The target is the ATP synthase epsilon chain from Planctomycetota, or possibly one domain of it.

Target sequence: MSDFTKPLKCVIISPAGKLLDCSAVGVTFIAHDGSVGVLSNHMPMLCELGLGIMEVELVSTAPKTTPKKFALIDGGFALIHSNMINIIANDAVPGWDLKKEKIDILIESGKKKIKGVPETSEIYTHQTKKNALLEKLVAIAG

Starting nanobody, numbered sequentially along its chain: DVQLVESGGGLVQPGGSLRLSCAASESISSIAALAWYRQGPGEQRELVAVIVTGGSTIYADSVKGRFTISRDNAKNMVYLLMSNLRPEDTAVYYCNRLEDEPWGQGTQVTVSS

Here is the predicted structure of the unmutated complex.
Amino acid sequence: MSDFTKPLKCVIISPAGKLLDCSAVGVTFIAHDGSVGVLSNHMPMLCELGLGIMEVELVSTAPKTTPKKFALIDGGFALIHSNMINIIANDAVPGWDLKKEKIDILIESGKKKIKGVPETSEIYTHQTKKNALLEKLVAIAG
Amino acid sequence: DVQLVESGGGLVQPGGSLRLSCAASESISSIAALAWYRQGPGEQRELVAVIVTGGSTIYADSVKGRFTISRDNAKNMVYLLMSNLRPEDTAVYYCNRLEDEPWGQGTQVTVSS
Repeated sequence: MSDFTKPLKCVIISPAGKLLDCSAVGVTFIAHDGSVGVLSNHMPMLCELGLGIMEVELVSTAPKTTPKKFALIDGGFALIHSNMINIIANDAVPGWDLKKEKIDILIESGKKKIKGVPETSEIYTHQTKKNALLEKLVAIAG
Repeated sequence: DVQLVESGGGLVQPGGSLRLSCAASESISSIAALAWYRQGPGEQRELVAVIVTGGSTIYADSVKGRFTISRDNAKNMVYLLMSNLRPEDTAVYYCNRLEDEPWGQGTQVTVSS
């Protein structure tokens, strides 16, 4: 018997390549102006991405688990249509397959980028928030 | 359905330039995202560049600074200007909506001395 709904196809693409292509129960991401949740059969939408952690709830064969993947997304856009969500990120750090050492390197690189930058600047505040989210990514993905 | 037809490929020497064109059968002004992809010998198809409504662009790291995607809504055209070409850029190039079917025949770019 055919299902009334299909799983949502979720694709994440960054300048480094395609990071994810999966079937999802739902996706939550941070738009420029707030959090957005997407389920199957969502209306078509194009929205600009902010800085935040994206959550993908995967289709599971194990009833006792709800497998999730997390990624830090820093800008870009989300295109929803035809039961598909495409995340085209300016920068993305997947929470899967990454070692804590790589996250620590990214955090240190970010600290170097803002060395000597005024603490009131958008560059400083953006990077400080990004570093905190990178630490959060390690905690929730680990 | 909008049909997208690629052209402008050819043989070019390393360091050379080439402009690919993508002609649409219908208006592209309402299409939110248009992209160039490429597929090298024995490789999977990969995204090269995206242009969205409003003009924002995203490029693969392998082509940043060398390739420029653009769109001309009045002419229903998408372009890929390729500069400083390398042998690694040899591939069949495709123009399409983002991750959409079907794919066109593509246009072959060969970078060889």

All structures and effects on binding described here are computed predictions, not laboratory measurements.

The first mutant combines p.Ile58Gly and p.Tyr59Trp in the binder's CDR2, where Ile58 rests against target Phe77 and Ile88, and Tyr59 grazes target Pro15. Predicted affinity falls, and the starting design remains the running best. Neither new residue can be placed reliably. Glycine probably gives up hydrophobic packing, although the tryptophan may share the blame.

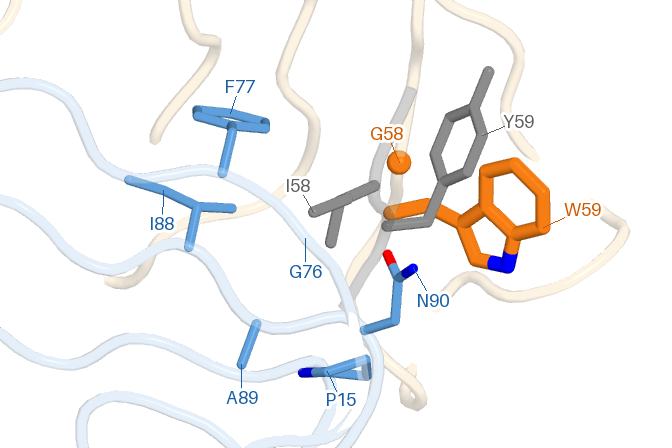
Swaps p.Ile58Gly and p.Tyr59Trp on the earlier pose, with old side chains gray, new ones orange and target residues, including Pro15, Phe77 and Ile88, blue. Here and below, any dashes link polar atoms that lie close in one sampled model; the discussion ignores those that don't recur across predictions.

In CDR3, p.Glu99Asp shortens a side chain that lies against target Ile13 and forms a salt bridge with target Lys18. The predicted effect is negative. The aspartate's position is uncertain, but since the charge is preserved, lost reach is the likely cause.

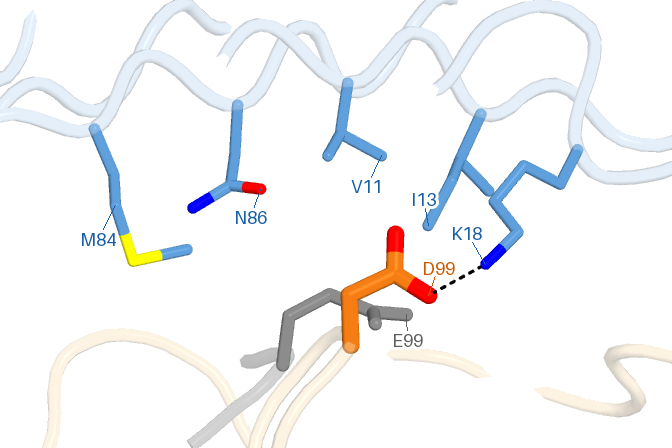
Swap p.Glu99Asp beside target Val11, Ile13 and Lys18.

Ala33 in CDR1, which just brushes target Leu79, undergoes p.Ala33Pro. The modelled interface deteriorates. No dependable pose emerges; proline restricts the backbone and removes an amide hydrogen, which may distort the loop.

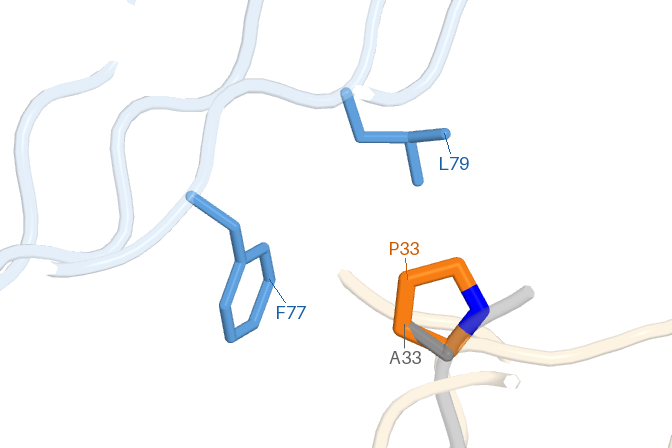
Swap p.Ala33Pro on the earlier pose, with target Phe77 and Leu79.

The swap p.Ala33Gly alters the same light contact, together with p.Leu98Phe in CDR3, where leucine sits against target Asn86 and Ile88. Predicted affinity falls, and the new contacts are unresolved. A looser CDR1 or an oversized ring in CDR3 could each be responsible.

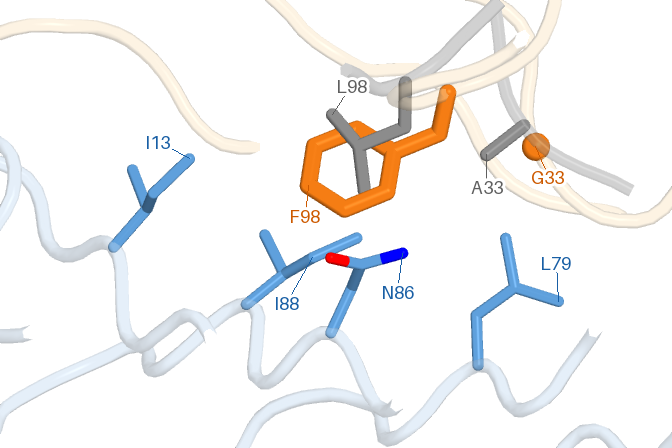
Swaps p.Leu98Phe and p.Ala33Gly with target Ile13, Leu79, Asn86 and Ile88.

With p.Tyr59His, a smaller ring replaces the CDR2 tyrosine that skims target Pro15. Predicted affinity rises, and this mutant becomes the running best. Histidine touches Pro15 just as lightly, but neighbouring binder Ile58 now packs against that proline. The benefit may therefore be indirect, with the smaller residue letting CDR2 settle closer.

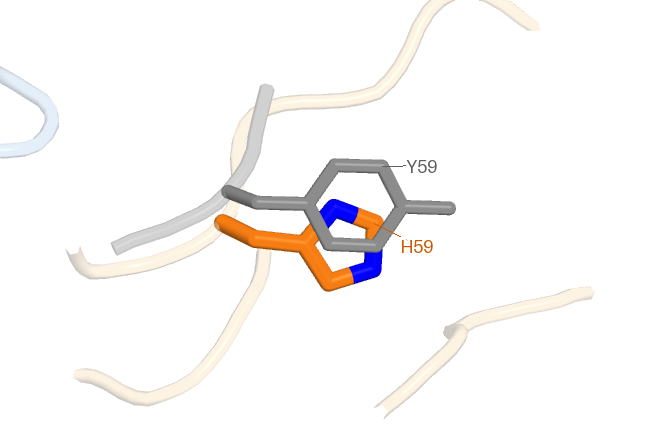
Swap p.Tyr59His, with no target residue near enough to draw.

In CDR1, p.Ala32Phe enlarges a residue whose methyl group rests on target Leu79. The predicted effect is strongly negative. The phenylalanine has no reliable placement. Although it is hydrophobic like the target leucine, the space filled by alanine may be too small for a ring.

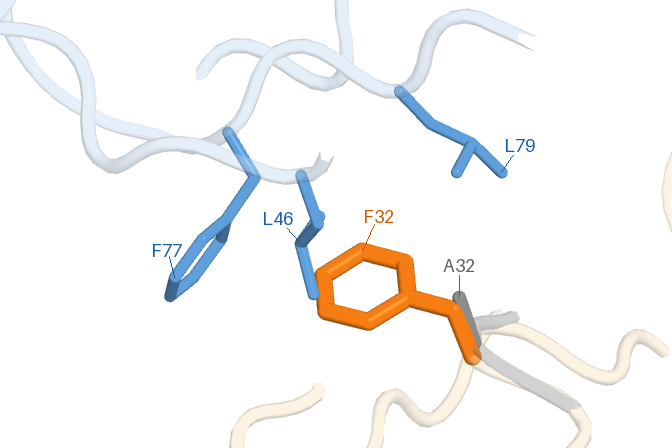
Swap p.Ala32Phe on the earlier pose, with target Leu46, Phe77 and Leu79.

The swap p.Val52Ile adds a carbon to a CDR2 side chain lying against target Phe77. The modelled interface improves, and Ile52 joins His59 in the running best. Isoleucine keeps the Phe77 contact and also reaches target Leu46, apparently covering more of this hydrophobic strand surface while preserving valine's branched shape.

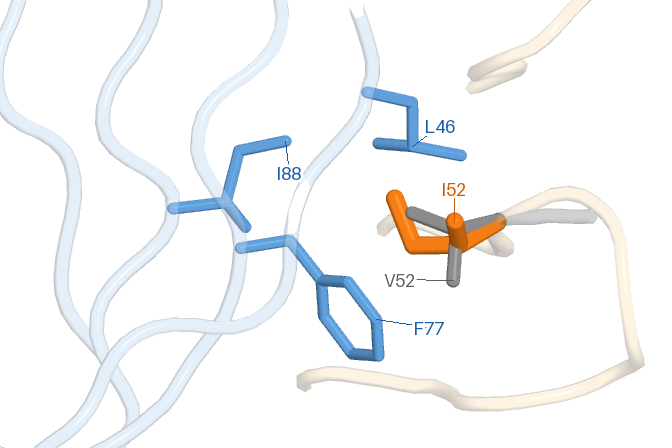
Swap p.Val52Ile with target Leu46, Phe77 and Ile88.

The next mutant pairs p.Ala33Ile, at the fringe of target Leu79, with p.Ile52Phe, at the contact with target Leu46 and Phe77. Predicted affinity falls sharply. Neither side chain is positioned with confidence. Both swaps add bulk, so crowding is plausible at either site.

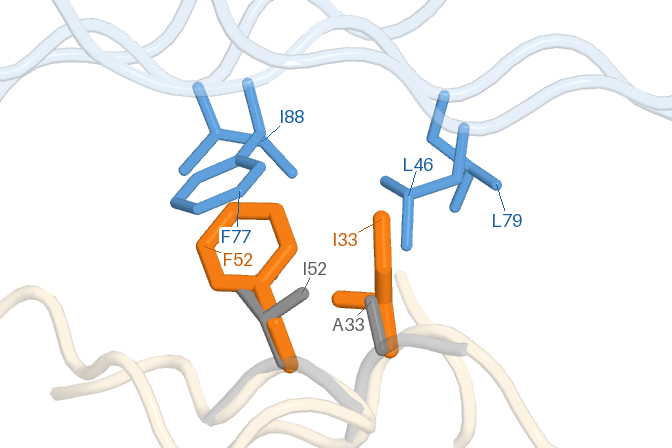
Swaps p.Ile52Phe and p.Ala33Ile on the earlier pose, with target Leu46, Phe77, Leu79 and Ile88.

Binder Ala32, still seated on target Leu79, receives p.Ala32Tyr. The modelled interface deteriorates severely, leaving no trustworthy pose. Tyrosine and phenylalanine fare alike here, which points to ring size more than to the hydroxyl group.

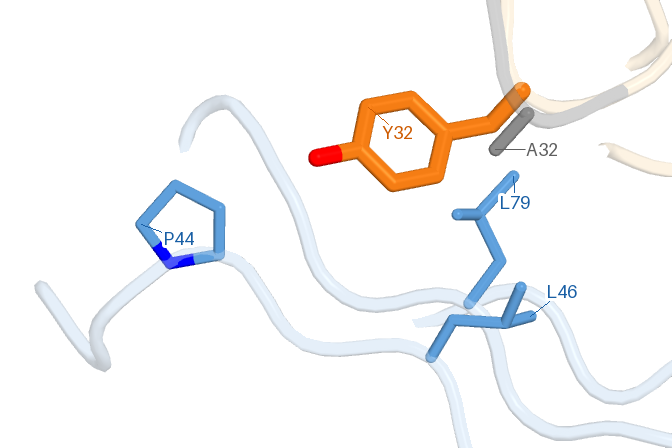
Swap p.Ala32Tyr with target Pro44, Leu46 and Leu79.

Another mutant carries p.Thr53Met in CDR2 and p.Glu99Asp. Thr53 only grazes target Leu46, while Glu99 now lies against target Val11, Ile13 and Asn86 and pairs with Lys18, near the like charge of Asp21. The predicted effect is negative. Methionine makes no closer contact with Leu46, and aspartate loses the salt bridge and merely brushes target Val11, Met84 and Asn86. This supports a need for glutamate's length, though the methionine's share is unknown.

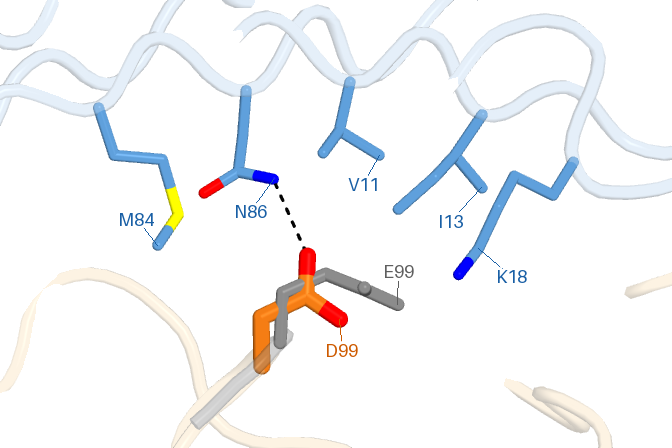
Swap p.Glu99Asp with target Val11, Ile13, Lys18, Met84 and Asn86.

The swap p.Ile31Leu moves a side-chain branch in a CDR1 residue with no persistent target contact. Predicted affinity falls steeply. Leucine makes no lasting contact either, yet binder Ala32 loses its packing with target Leu79, and binder Leu98 and Glu99 lose theirs with target Ile13. Ile31 may support the binding loops from within.

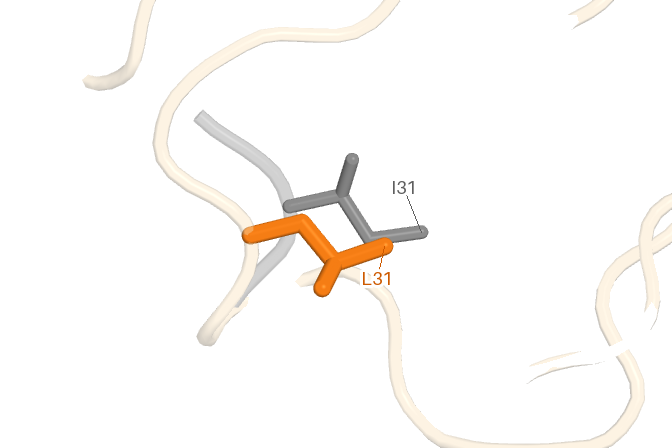
Swap p.Ile31Leu, with no target residue close enough to show.

Next, p.Ser56Asn in CDR2 accompanies p.Leu98Phe. The serine leans on target Phe77, and the leucine on target Ile13, Asn86 and Ile88. The result is a large negative predicted effect, with no dependable new contacts. Both mutants containing Phe98 lose ground, which casts suspicion on the ring, but neither isolates it.

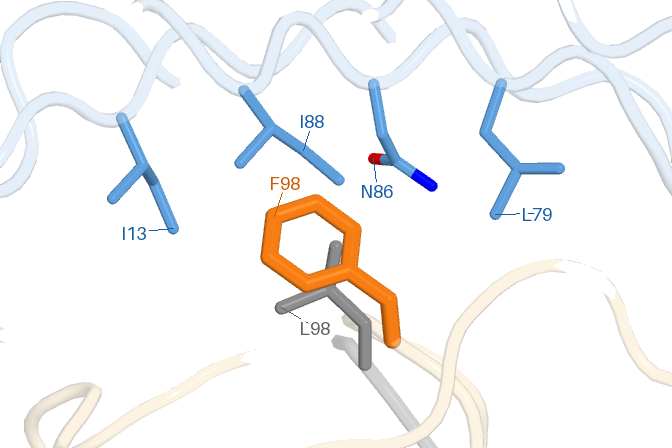
Swap p.Leu98Phe with target Ile13, Leu79, Asn86 and Ile88.

Within CDR2, p.Gly55Arg and p.Ile58Leu come together. Gly55 has no stable target contact, whereas Ile58 rests on target Pro15 and Ile88. Predicted affinity rises, and both swaps pass into the running best. Leu58 keeps those partners and adds target Ser14, binder Ile52 gains target Ile88, and Arg55 finds no steady partner. Leucine's branching may fit this surface better, but an indirect contribution from arginine cannot be excluded.

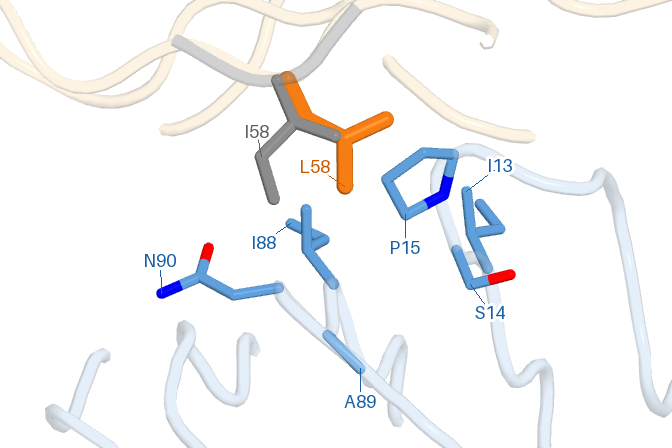
Swap p.Ile58Leu with target Ser14, Pro15 and Ile88.

The swaps p.Ser56Ala and p.Glu99Pro replace the binder serine on target Phe77 and the glutamate that meets target Val11, Ile13 and Lys18. The modelled interface deteriorates greatly, and the pose becomes uncertain. Alanine lacks serine's hydroxyl and proline cannot form a salt bridge, so either loss might matter.

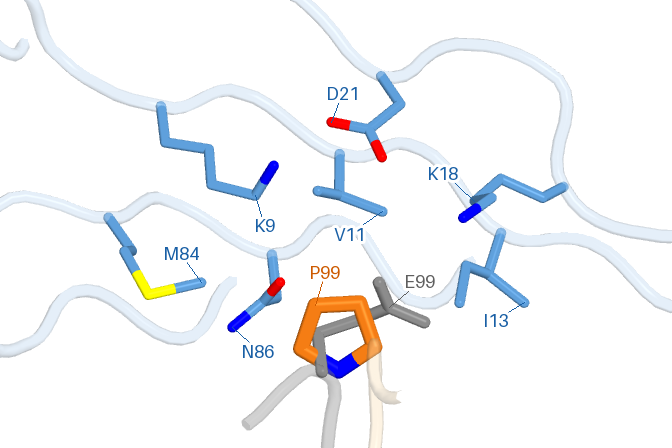
Swap p.Glu99Pro with target Val11, Ile13, Lys18 and Asp21.

On its own, p.Glu99Pro removes the same partner of target Lys18 while leaving binder Ser56 intact. Again predicted affinity falls sharply, without a reliable pose, so proline alone is enough to do the damage. Lost charge pairing and a constrained CDR3 backbone probably outweigh any relief from repulsion by target Asp21.

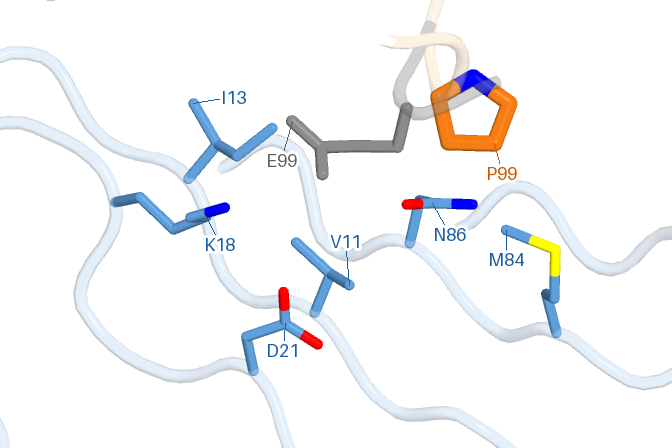
Swap p.Glu99Pro alone, with target Val11, Ile13, Lys18 and Asp21.

In CDR1, p.Ala33Leu extends the alanine that lightly touches target Leu79. The predicted effect is heavily negative, and the leucine cannot be placed with confidence. A faint contact need not mean free space: this position may have little room within the nanobody itself.

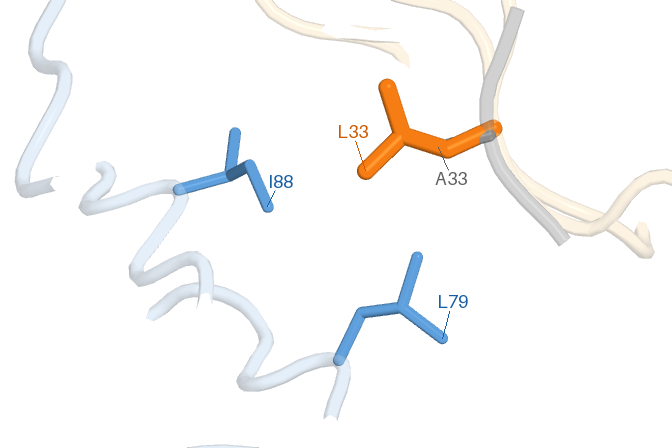
Swap p.Ala33Leu with target Leu79 and Ile88.

The swap p.Ile31Leu recurs, now alongside binder Arg55 and Leu58, with Ile31 still lacking a stable target contact. Once more the modelled interface deteriorates severely. Leu31 finds no steady partner, and although framework Leu47 gains packing with target Ile13, binder Ala32, Leu58 and Leu98 lose theirs with target Leu79, Ser14 and Ile13, respectively. Losses across all the binding loops again suggest a structural role for isoleucine.

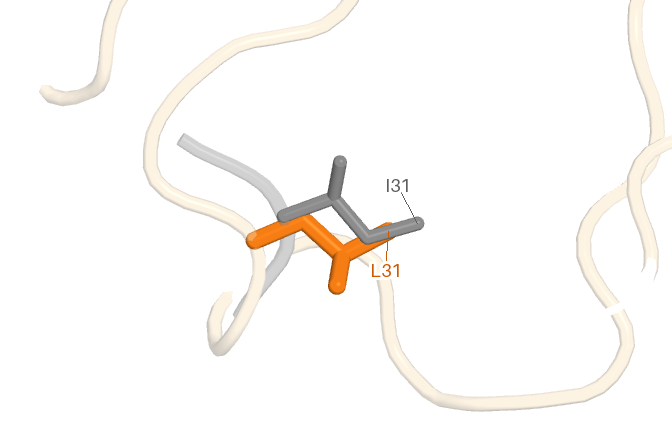
Swap p.Ile31Leu, with the target too distant to draw.

The best design overall carries p.Val52Ile, p.Gly55Arg, p.Ile58Leu and p.Tyr59His. Its modelled interface improves greatly on the start, although it is predicted with only moderate confidence.

Final sequence: DVQLVESGGGLVQPGGSLRLSCAASESISSIAALAWYRQGPGEQRELVAVIITGRSTLHADSVKGRFTISRDNAKNMVYLLMSNLRPEDTAVYYCNRLEDEPWGQGTQVTVSS

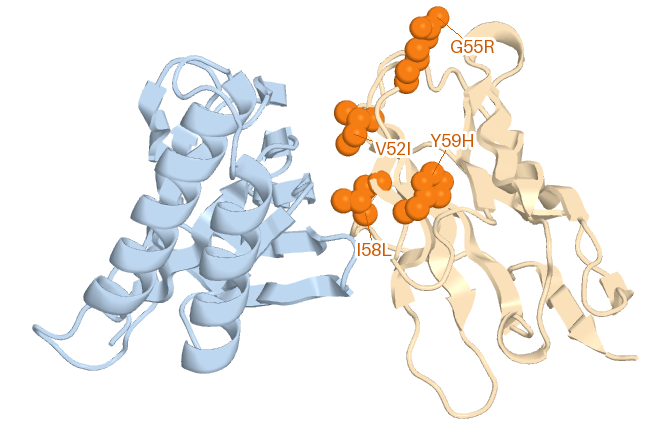
The final complex, with the target pale blue, the binder pale orange and side chains that differ from the start as orange spheres.

The predictions favor a binder that covers this target's largely hydrophobic strands with medium-sized aliphatic side chains: Ile52 on target Leu46, Phe77 and Ile88, Leu58 on target Ser14, Pro15 and Ile88, and Leu98 on target Ile13, Asn86 and Ile88. Small residues complete the packing, with Ala32 on target Leu79 and Ser56 on target Phe77. Binder position 99 is best served by glutamate, long enough to lie along target Val11 and Ile13 and pair with Lys18. Framework Asp61, never varied, rests against target Pro15 and shares a backbone hydrogen bond with it.

Around these contacts, the predictions favor histidine at binder position 59, alanine at 33 and isoleucine at 31. They disfavor aromatic rings at 32, leucine or proline at 33, aspartate or proline at 99, and even the conservative leucine at 31. Phenylalanine at 52 or 98 and glycine at 58 also look unfavorable, though that evidence comes only from combined swaps.